Scientist: A methionine sits among acidic residues in a loop of our target, a carrier domain-containing protein from Paenibacillaceae. The binder is a nanobody, numbered sequentially rather than by an antibody scheme.

The target is MGAGDVNSMVKQTLAQLLAMHADQISDQDELYENLGIDSSTVVTLLLDLELACSVEFDMEALQPEHLATVGSLAEYIRELQSAQIEREG

The starting binder is QVQLQESGGGLVQAGGSLRLSCAASGSGPLVLYMGWYRQAPGKEREFVAGISVLGRTSYADSVKGRFTISRDNDTVYLQMNSLKPEDTAVYYCAALVILFGSGPRITYYWGQGTQVTVSS

The predicted pose of the binder on its target:
């Protein structure tokens, strides 16, 4: 999966969760400050992303930057996808 | 502020069982992950088992098939069966917590530990 595909999937997932249009979401948007993600929505977001991106989140390794912006979340997902491919390959 | 209190440790014969519990108090923030770590004399602290807010569990190879982690609300349990002398250690509960306020912050909280001693 290419880098642009993950960013698009993250934006589509956020758009559905937040009742926004994906075009209103940028890579630089902060999940909390710009998009209003909080404790009630973060679990749903992560579950939806696991399905959409075919990854399993590693909660033990989670860092604050992974949940900071749309772009940093997408980058974390790409890292997970890469690790998954290496295990299978 | 979150506080973790472990309980259920003790002395048990090899082949026996113990059930550890870890209760989180002051739990306004979201707990993303809870896990158990252990430290034996002369060894570094090591991962034992963990469970995420999404329900996924993971285990160290040395305990697979013998230990089971589970969660009920803000309490996590570790069922330890077929205990061996090498399981002797202080067991620590850990929680990865996200705090919302002026922005998301992720931090770990640790319990004080509970001693498990397995005699041969």
């Amino acid at each position: 999966m290419g880098a642009g595909d993950v960013n698009s999937m993250v934006k589509q997932t956020l758009a559905q969760l937040l009742a926004m249009h994906a075009d209103q979401i940028s890579d630089q948007d902060e999940l909390y400050e710009n998009l209003g993600i909080d404790s009630s929505t973060v679990v749903t977001l992560l579950l939806d992303l696991e399905l959409a991106c075919s990854v399993e989140f590693d909660m033990e390794a989670l860092q604050p930057e992974h949940l900071a912006t749309v772009g940093s979340l997408a980058e974390y997902i790409r890292e997970l996808q890469s690790a998954q491919i290496e295990r299978e390959g | 502020q979150v506080q973790l209190q472990e309980s259920g440790g003790g002395l048990v014969q090899a082949g026996g069982s113990l059930r550890l519990s870890c209760a989180a108090s002051g739990s306004g923030p979201l707990v993303l992950y809870m896990g158990w770590y252990r430290q034996a004399p002369g060894k570094e602290r090591e991962f034992v088992a963990g469970i995420s807010v999404l329900g996924r569990t993971s285990y160290a190879d040395s305990v697979k098939g013998r230990f089971t982690i589970s969660r009920d609300n803000d309490t996590v349990y570790l069922q330890m069966n077929s205990l061996k002398p090498e399981d002797t250690a202080v067991y620590y509960c850990a929680a990865l917590v996200i705090l919302f306020g002026s922005g998301p912050r992720i931090t770990y909280y640790w319990g004080q530990g509970t001693q498990v001693t397995v005699s041969s």

Colleague: All structures and outcomes here are computed, so experiments might show otherwise. The starting binder has no reliable placement on the target, so its residues have no known contacts.

Scientist: Does binding get worse or better with F100P/G101A, in the binder's CDR3 loop?

Colleague: Worse, the predictions say, and the binder remains unplaced. Both changes restrict the backbone, which may matter, but there are no contacts to confirm that.

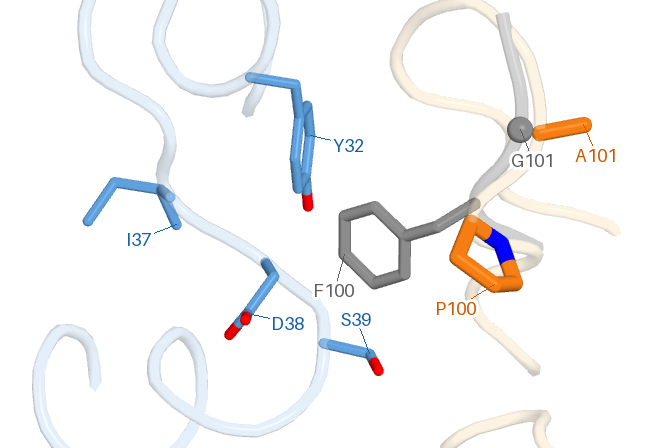
F100P/G101A near target Tyr32, Ile37, Asp38 and Ser39, with old side chains gray, new ones orange and target residues blue. In every panel, a dashed line is a polar contact in that particular model; only those that persist from model to model count as bonds in the text.

Scientist: Should L30F/R56I, in CDR1 and CDR2, be avoided?

Colleague: Yes, predicted binding drops. It enlarges a hydrophobic side chain and removes a positive charge, but without a dependable pose I can't blame either.

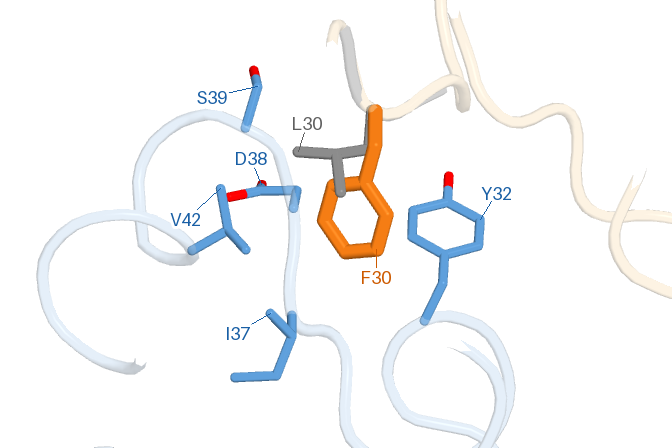
L30F near target Tyr32, Ile37 and Val42, with the old binder laid onto the new pose.

Scientist: Is R56E alone better, worse or the same as the running best?

Colleague: Worse, as modelled, and still unplaced. The target is acidic, so reversing this charge could be unfavorable.

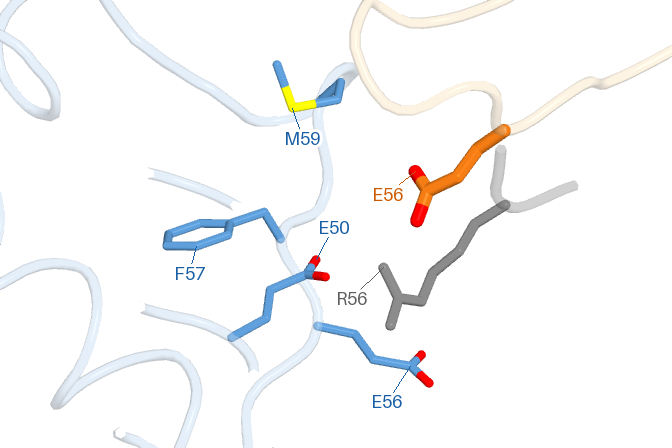
R56E near target Glu50, Glu56, Phe57 and Met59.

Scientist: Y33P/F100Y/I106S spans CDR1 and CDR3. Is it a downgrade?

Colleague: Yes, a predicted downgrade, with no clear binding mode. Losing a ring, adding a hydroxyl and shrinking a hydrophobic side chain can't be judged separately here.

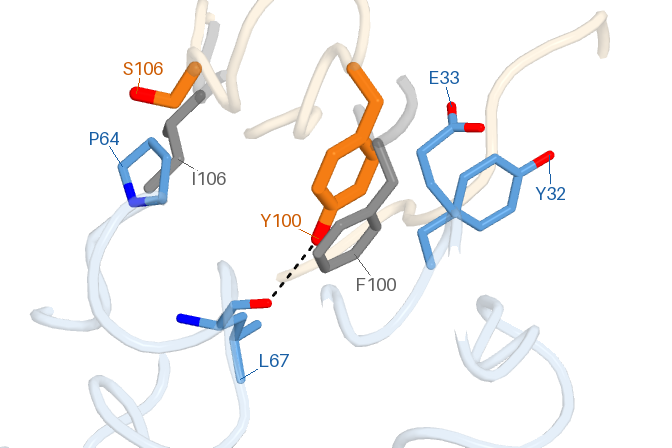
F100Y/I106S near target Tyr32, Glu33, Pro64 and Leu67, with the old binder laid onto the new pose.

Scientist: Will the target be bound less tightly after R56N/I106Y?

Colleague: Yes, less tightly in the prediction, and the pose stays uncertain. Every variant replacing Arg56 has now lost, hinting that it is useful.

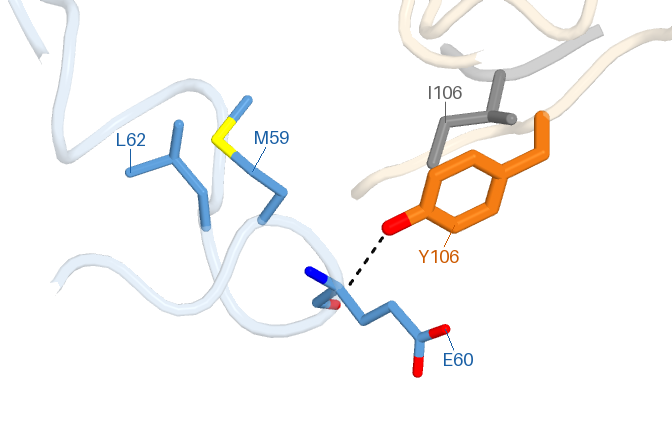
I106Y near target Met59, Glu60 and Leu62, with the old binder laid onto the new pose.

Scientist: Could S52N, in CDR2, weaken the interaction?

Colleague: Yes, it is expected to. Asparagine is somewhat larger than serine, but no trustworthy contacts explain the loss.

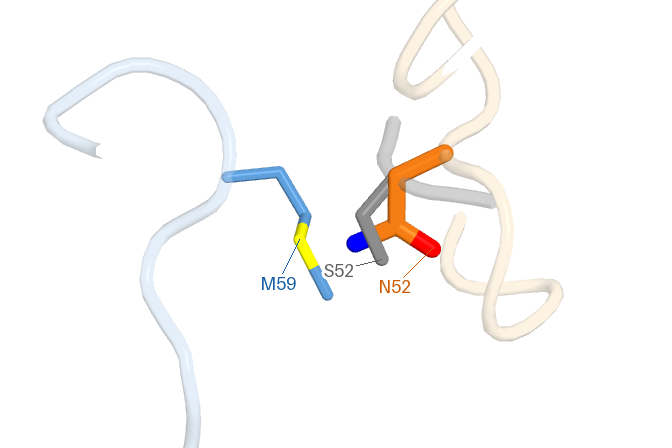
S52N near target Met59.

Scientist: Y33D/L54I/G101T touches all three CDRs. Worse or better?

Colleague: Worse, by prediction. The binder still doesn't settle, so the added acid and the two beta-branched residues are all suspects.

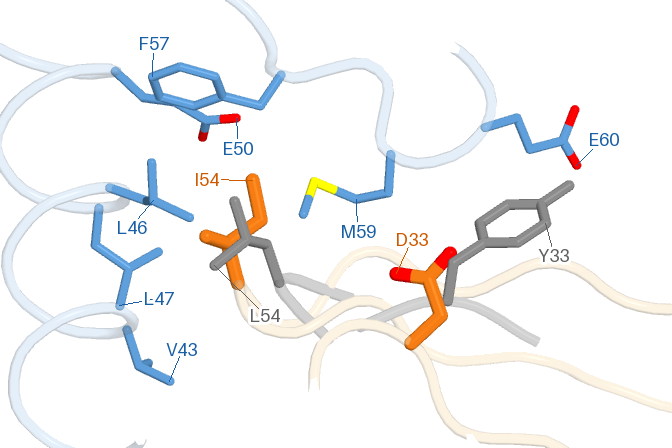
L54I and Y33D near target Val43, Leu47, Met59 and Glu60.

Scientist: Should we avoid L30E/L54Y/S102T, also one change per CDR?

Colleague: Not necessarily; it is computed to be about neutral. It has no convincing pose either, and the starting design stays the running best.

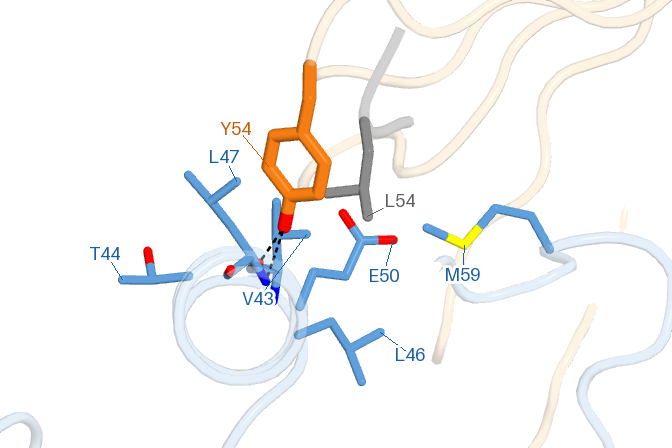
L54Y near target Val43, Leu46, Leu47, Glu50 and Met59.

Scientist: How does Y33F/S102G/G103D, in CDR1 and CDR3, compare with the running best?

Colleague: About the same in predicted binding, so it isn't kept. Contacts do emerge: Phe33 rests against target Glu60 and Gly102 grazes target Glu33, while Asp103 finds no lasting partner.

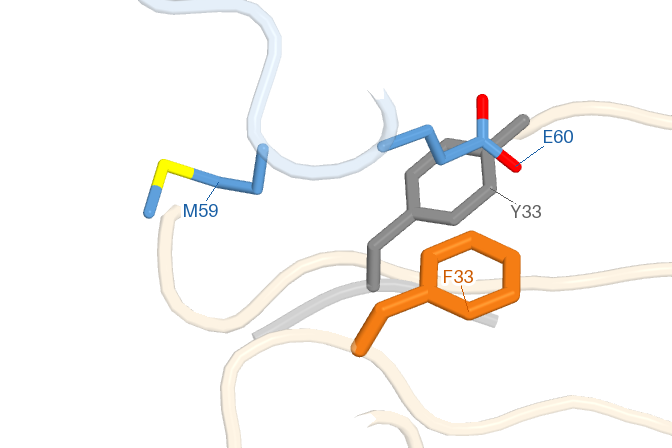
Y33F near target Met59 and Glu60.

Scientist: P104L/Y108W changes two CDR3 residues, again without known contacts. Is it a downgrade?

Colleague: No, a predicted upgrade, and it becomes the running best. Leu104 lies against target Pro64, and Trp108 against target Glu60. The larger nonpolar surfaces may help seat the loop, though neither change is tested alone.

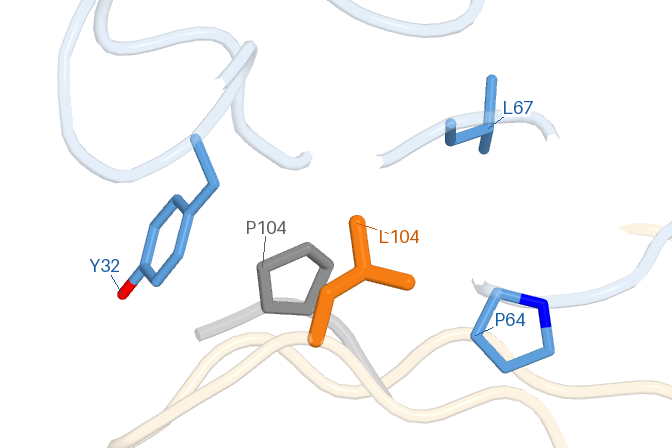
P104L near target Tyr32, Pro64 and Leu67.

Scientist: Binder Arg56 now forms a salt bridge with target Glu50 and leans on target Glu56, while Gly101 hydrogen-bonds through its backbone to target Tyr32. Is binding less tight after R56K/G101S?

Colleague: Yes, less tight as modelled. Lys56 loses the bridge and only brushes Glu56. Ser101 loses contact, although binder Phe100 gains a backbone bond to Tyr32. Positive charge alone may not replace arginine's reach, but the serine could also be responsible.

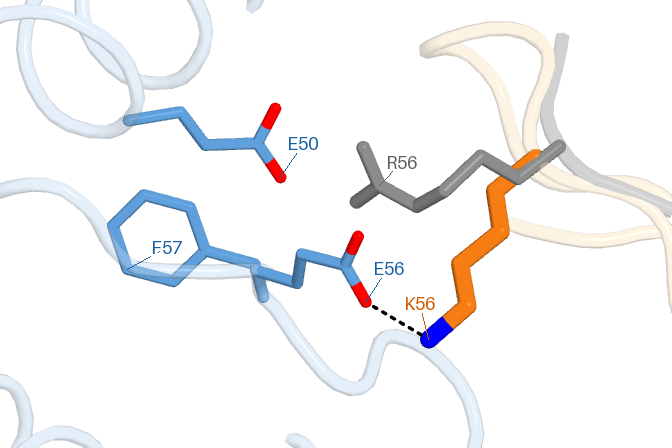
R56K near target Glu50, Glu56 and Phe57.

Scientist: Ser52 sits against target Met59, and Ser102 skims target Glu33. Could S52F/S102R weaken the interaction?

Colleague: Yes, weaker binding is expected. Phe52 still meets Met59, and Arg102 has no stable partner. Binder Phe47 gains target Glu60, but binder Leu30, Leu54 and Leu96 lose target Val43, Met59 and Glu60, respectively. The bulky ring may push its neighbors away.

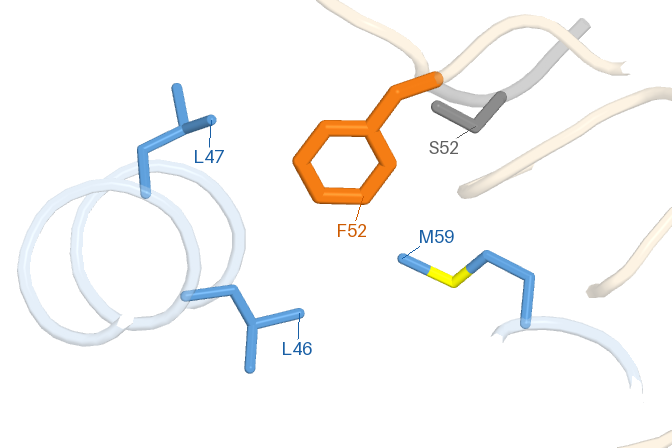
S52F near target Leu46, Leu47 and Met59.

Scientist: S52Y/L96H replaces that serine beside Met59 and the CDR3 leucine against target Glu60. Worse or better?

Colleague: Far worse in the prediction, and the pose is no longer reliable. Crowding at 52 would fit again, though histidine may contribute.

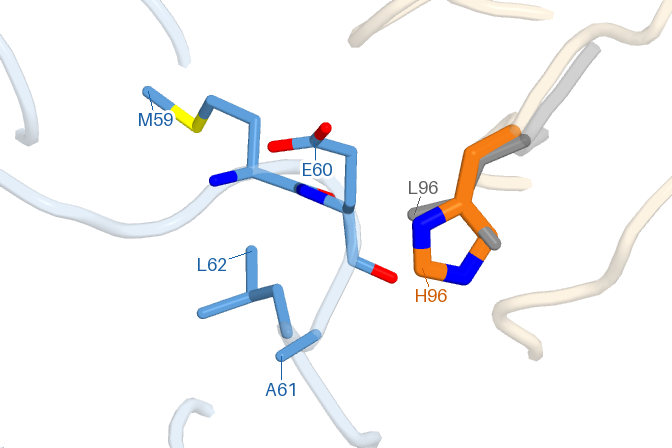
L96H near target Met59, Glu60, Ala61 and Leu62.

Scientist: Arg105 in CDR3 makes no consistent contact. Should R105E be avoided?

Colleague: No, it boosts predicted binding and is carried forward. Glu105 has no consistent partner either, so the contacts don't explain the gain.

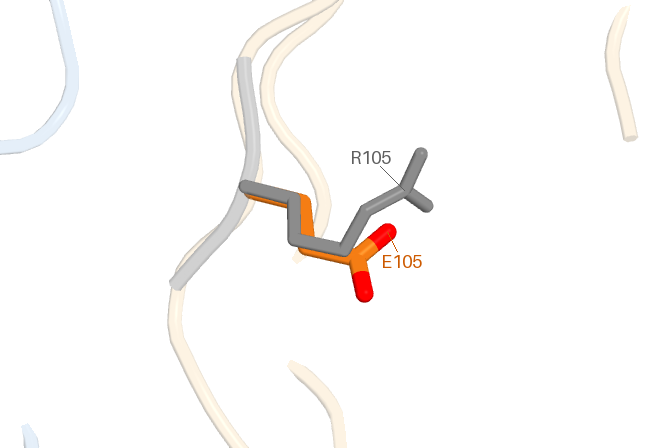
R105E, with no target residue close enough to draw.

Scientist: Gly28 in CDR1 stays clear of the target, and Leu96 rests on target Glu60. Is G28D/L96N better, worse or the same?

Colleague: Better, as computed, and both changes stay. Asn96 hydrogen-bonds to the backbone of target Met59, Glu60 and Leu62, while Asp28 just reaches target Ser39. Binder Leu32 also gains Leu62, and binder Val53 gains Met59. An amide can satisfy backbone groups that leucine cannot, which probably helps, though it isn't tested alone.

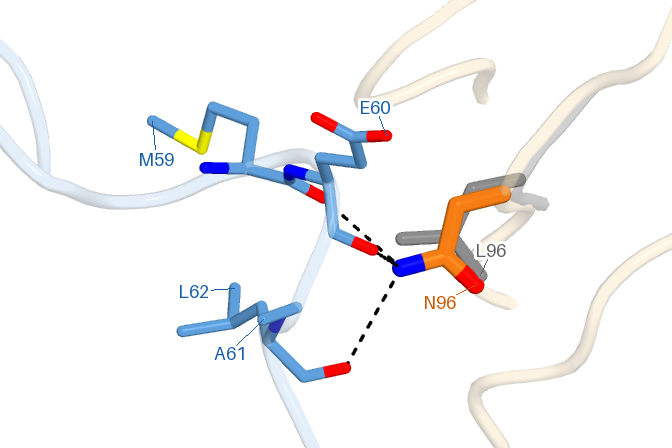
L96N near target Met59, Glu60, Ala61 and Leu62.

Scientist: Binder Tyr33 covers target Met59 and Glu60, Leu104 meets target Pro64, and Ile106 lies along target Leu62, Gln63 and Pro64. Is Y33D/L104V/I106Y a downgrade?

Colleague: Yes, a large predicted downgrade, with no dependable pose left. It plausibly puts an acid beside Glu60, shortens one hydrophobic contact and crowds another, but I can't apportion the damage.

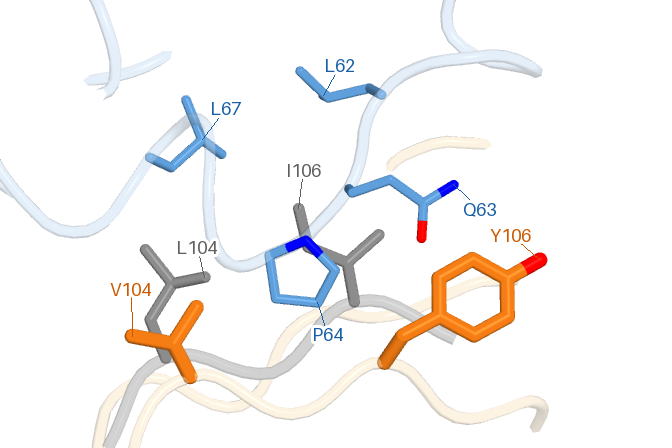
I106Y and L104V near target Leu62, Gln63, Pro64 and Leu67.

Scientist: Ser52 still adjoins target Met59, and Leu99 in CDR3 has no regular contact. Will the target be held less tightly after S52D/L99I?

Colleague: No, more tightly by prediction, making this the running best. Asp52 keeps the Met59 contact and Ile99 makes none. Binder Leu54 loses target Glu50, and binder Arg56 loses a salt bridge to target Glu56, so the contacts don't account for the gain. Nor does size alone explain position 52, since the similarly sized asparagine lost earlier.

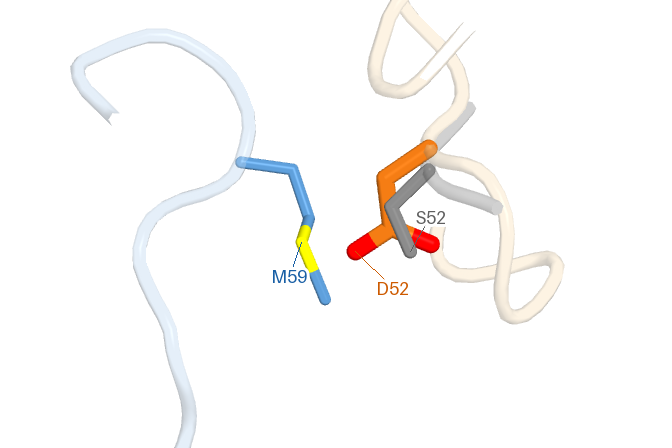
S52D near target Met59.

Scientist: Pro29 and Val31 in CDR1 lack steady partners, and Ser102 grazes target Glu33. Could P29I/V31A/S102R weaken the interaction?

Colleague: Unlikely; it is predicted to strengthen it, and all three are kept. Ile29 brushes target Ser39, Arg102 brushes target Tyr32 and Glu33, and Ala31 stays clear. Binder Phe100 gains a backbone hydrogen bond to Tyr32, and Trp108 bonds to the backbone of target Glu60. The loops may settle better, but S102R also appeared in a losing variant, so I wouldn't single it out.

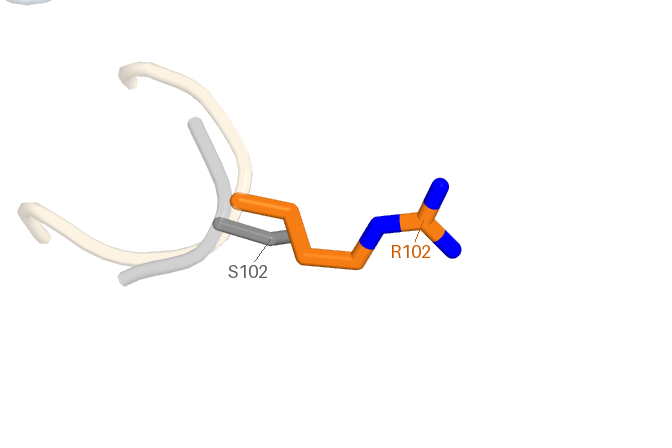
S102R, with no target residue close enough to draw.

Scientist: Binder Leu32 in CDR1 nestles against target Met59 and Leu62, and Glu105 lightly touches target Pro64. Does binding get worse or better with L32N/E105Q?

Colleague: Far worse, the predictions say. Asn32 still touches Met59 and bonds to its backbone, but loses Leu62, and Gln105 loses contact. Binder Tyr33 and Val53 come off Met59, and Asn96 loses its bond there. Binder Asp28 gains hydrogen bonds to target Ser39 but approaches the like-charged target Asp38. I suspect disrupted packing around Met59, though E105Q may share the blame.

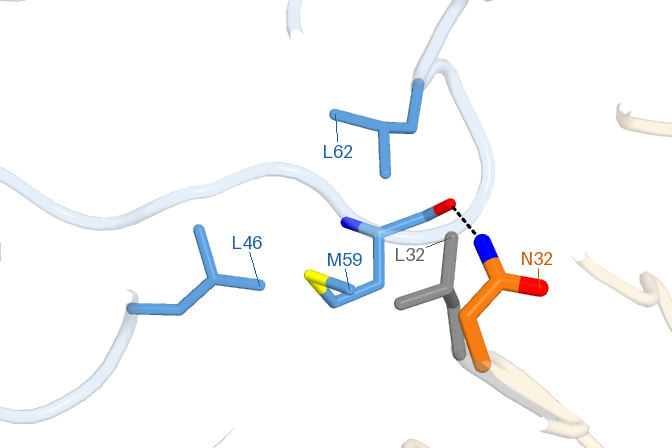
L32N near target Leu46, Met59 and Leu62.

Scientist: Which design comes out best overall?

Colleague: The one combining G28D/P29I/V31A/S52D/L96N/L99I/S102R/P104L/R105E/Y108W. It is predicted to bind far better than the start, with a confidently modelled interface.

Its sequence is QVQLQESGGGLVQAGGSLRLSCAASGSDILALYMGWYRQAPGKEREFVAGIDVLGRTSYADSVKGRFTISRDNDTVYLQMNSLKPEDTAVYYCAANVIIFGRGLEITWYWGQGTQVTVSS

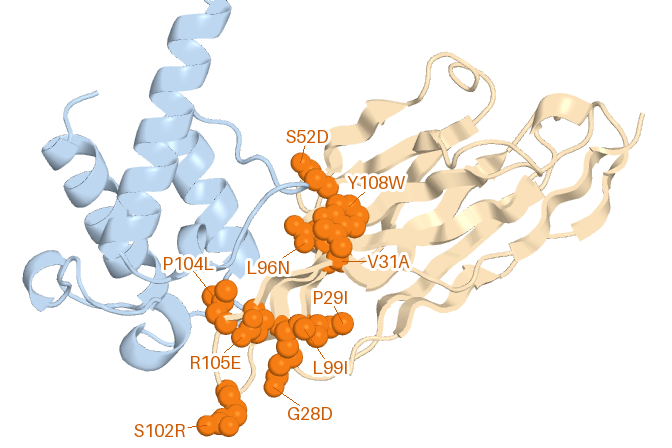
The whole final complex, with the target pale blue, the binder pale orange and side chains differing from the start as orange spheres.

Scientist: So what does this target want from a binder?

Colleague: The predictions favor a largely hydrophobic collar around target Met59, formed by binder Leu32, Tyr33, Val53 and Leu54, with a compact aspartate at 52. Binder Leu30 and Val53 cover target Val43, and Leu54 reaches target Leu47. The backbone of target Met59, Glu60 and Leu62 suits a small amide, Asn96, with Trp108 also bonding at Glu60. Binder Arg56 pairs with target Glu50 and bonds to the backbone of target Phe57.

They also favor an aromatic Phe100 against target Tyr32, Ile37 to Ser39 and Val42, with the binder backbone at Phe100 and Gly101 bonding to Tyr32. Aliphatic side chains at binder 104 and 106 cover target Pro64.

They disfavor rings at binder 52, a polar residue at 32, aspartate or proline at 33, and replacing Arg56, Phe100, Gly101 or Ile106. Most of those warnings come from combined changes, so they are less certain for any single position.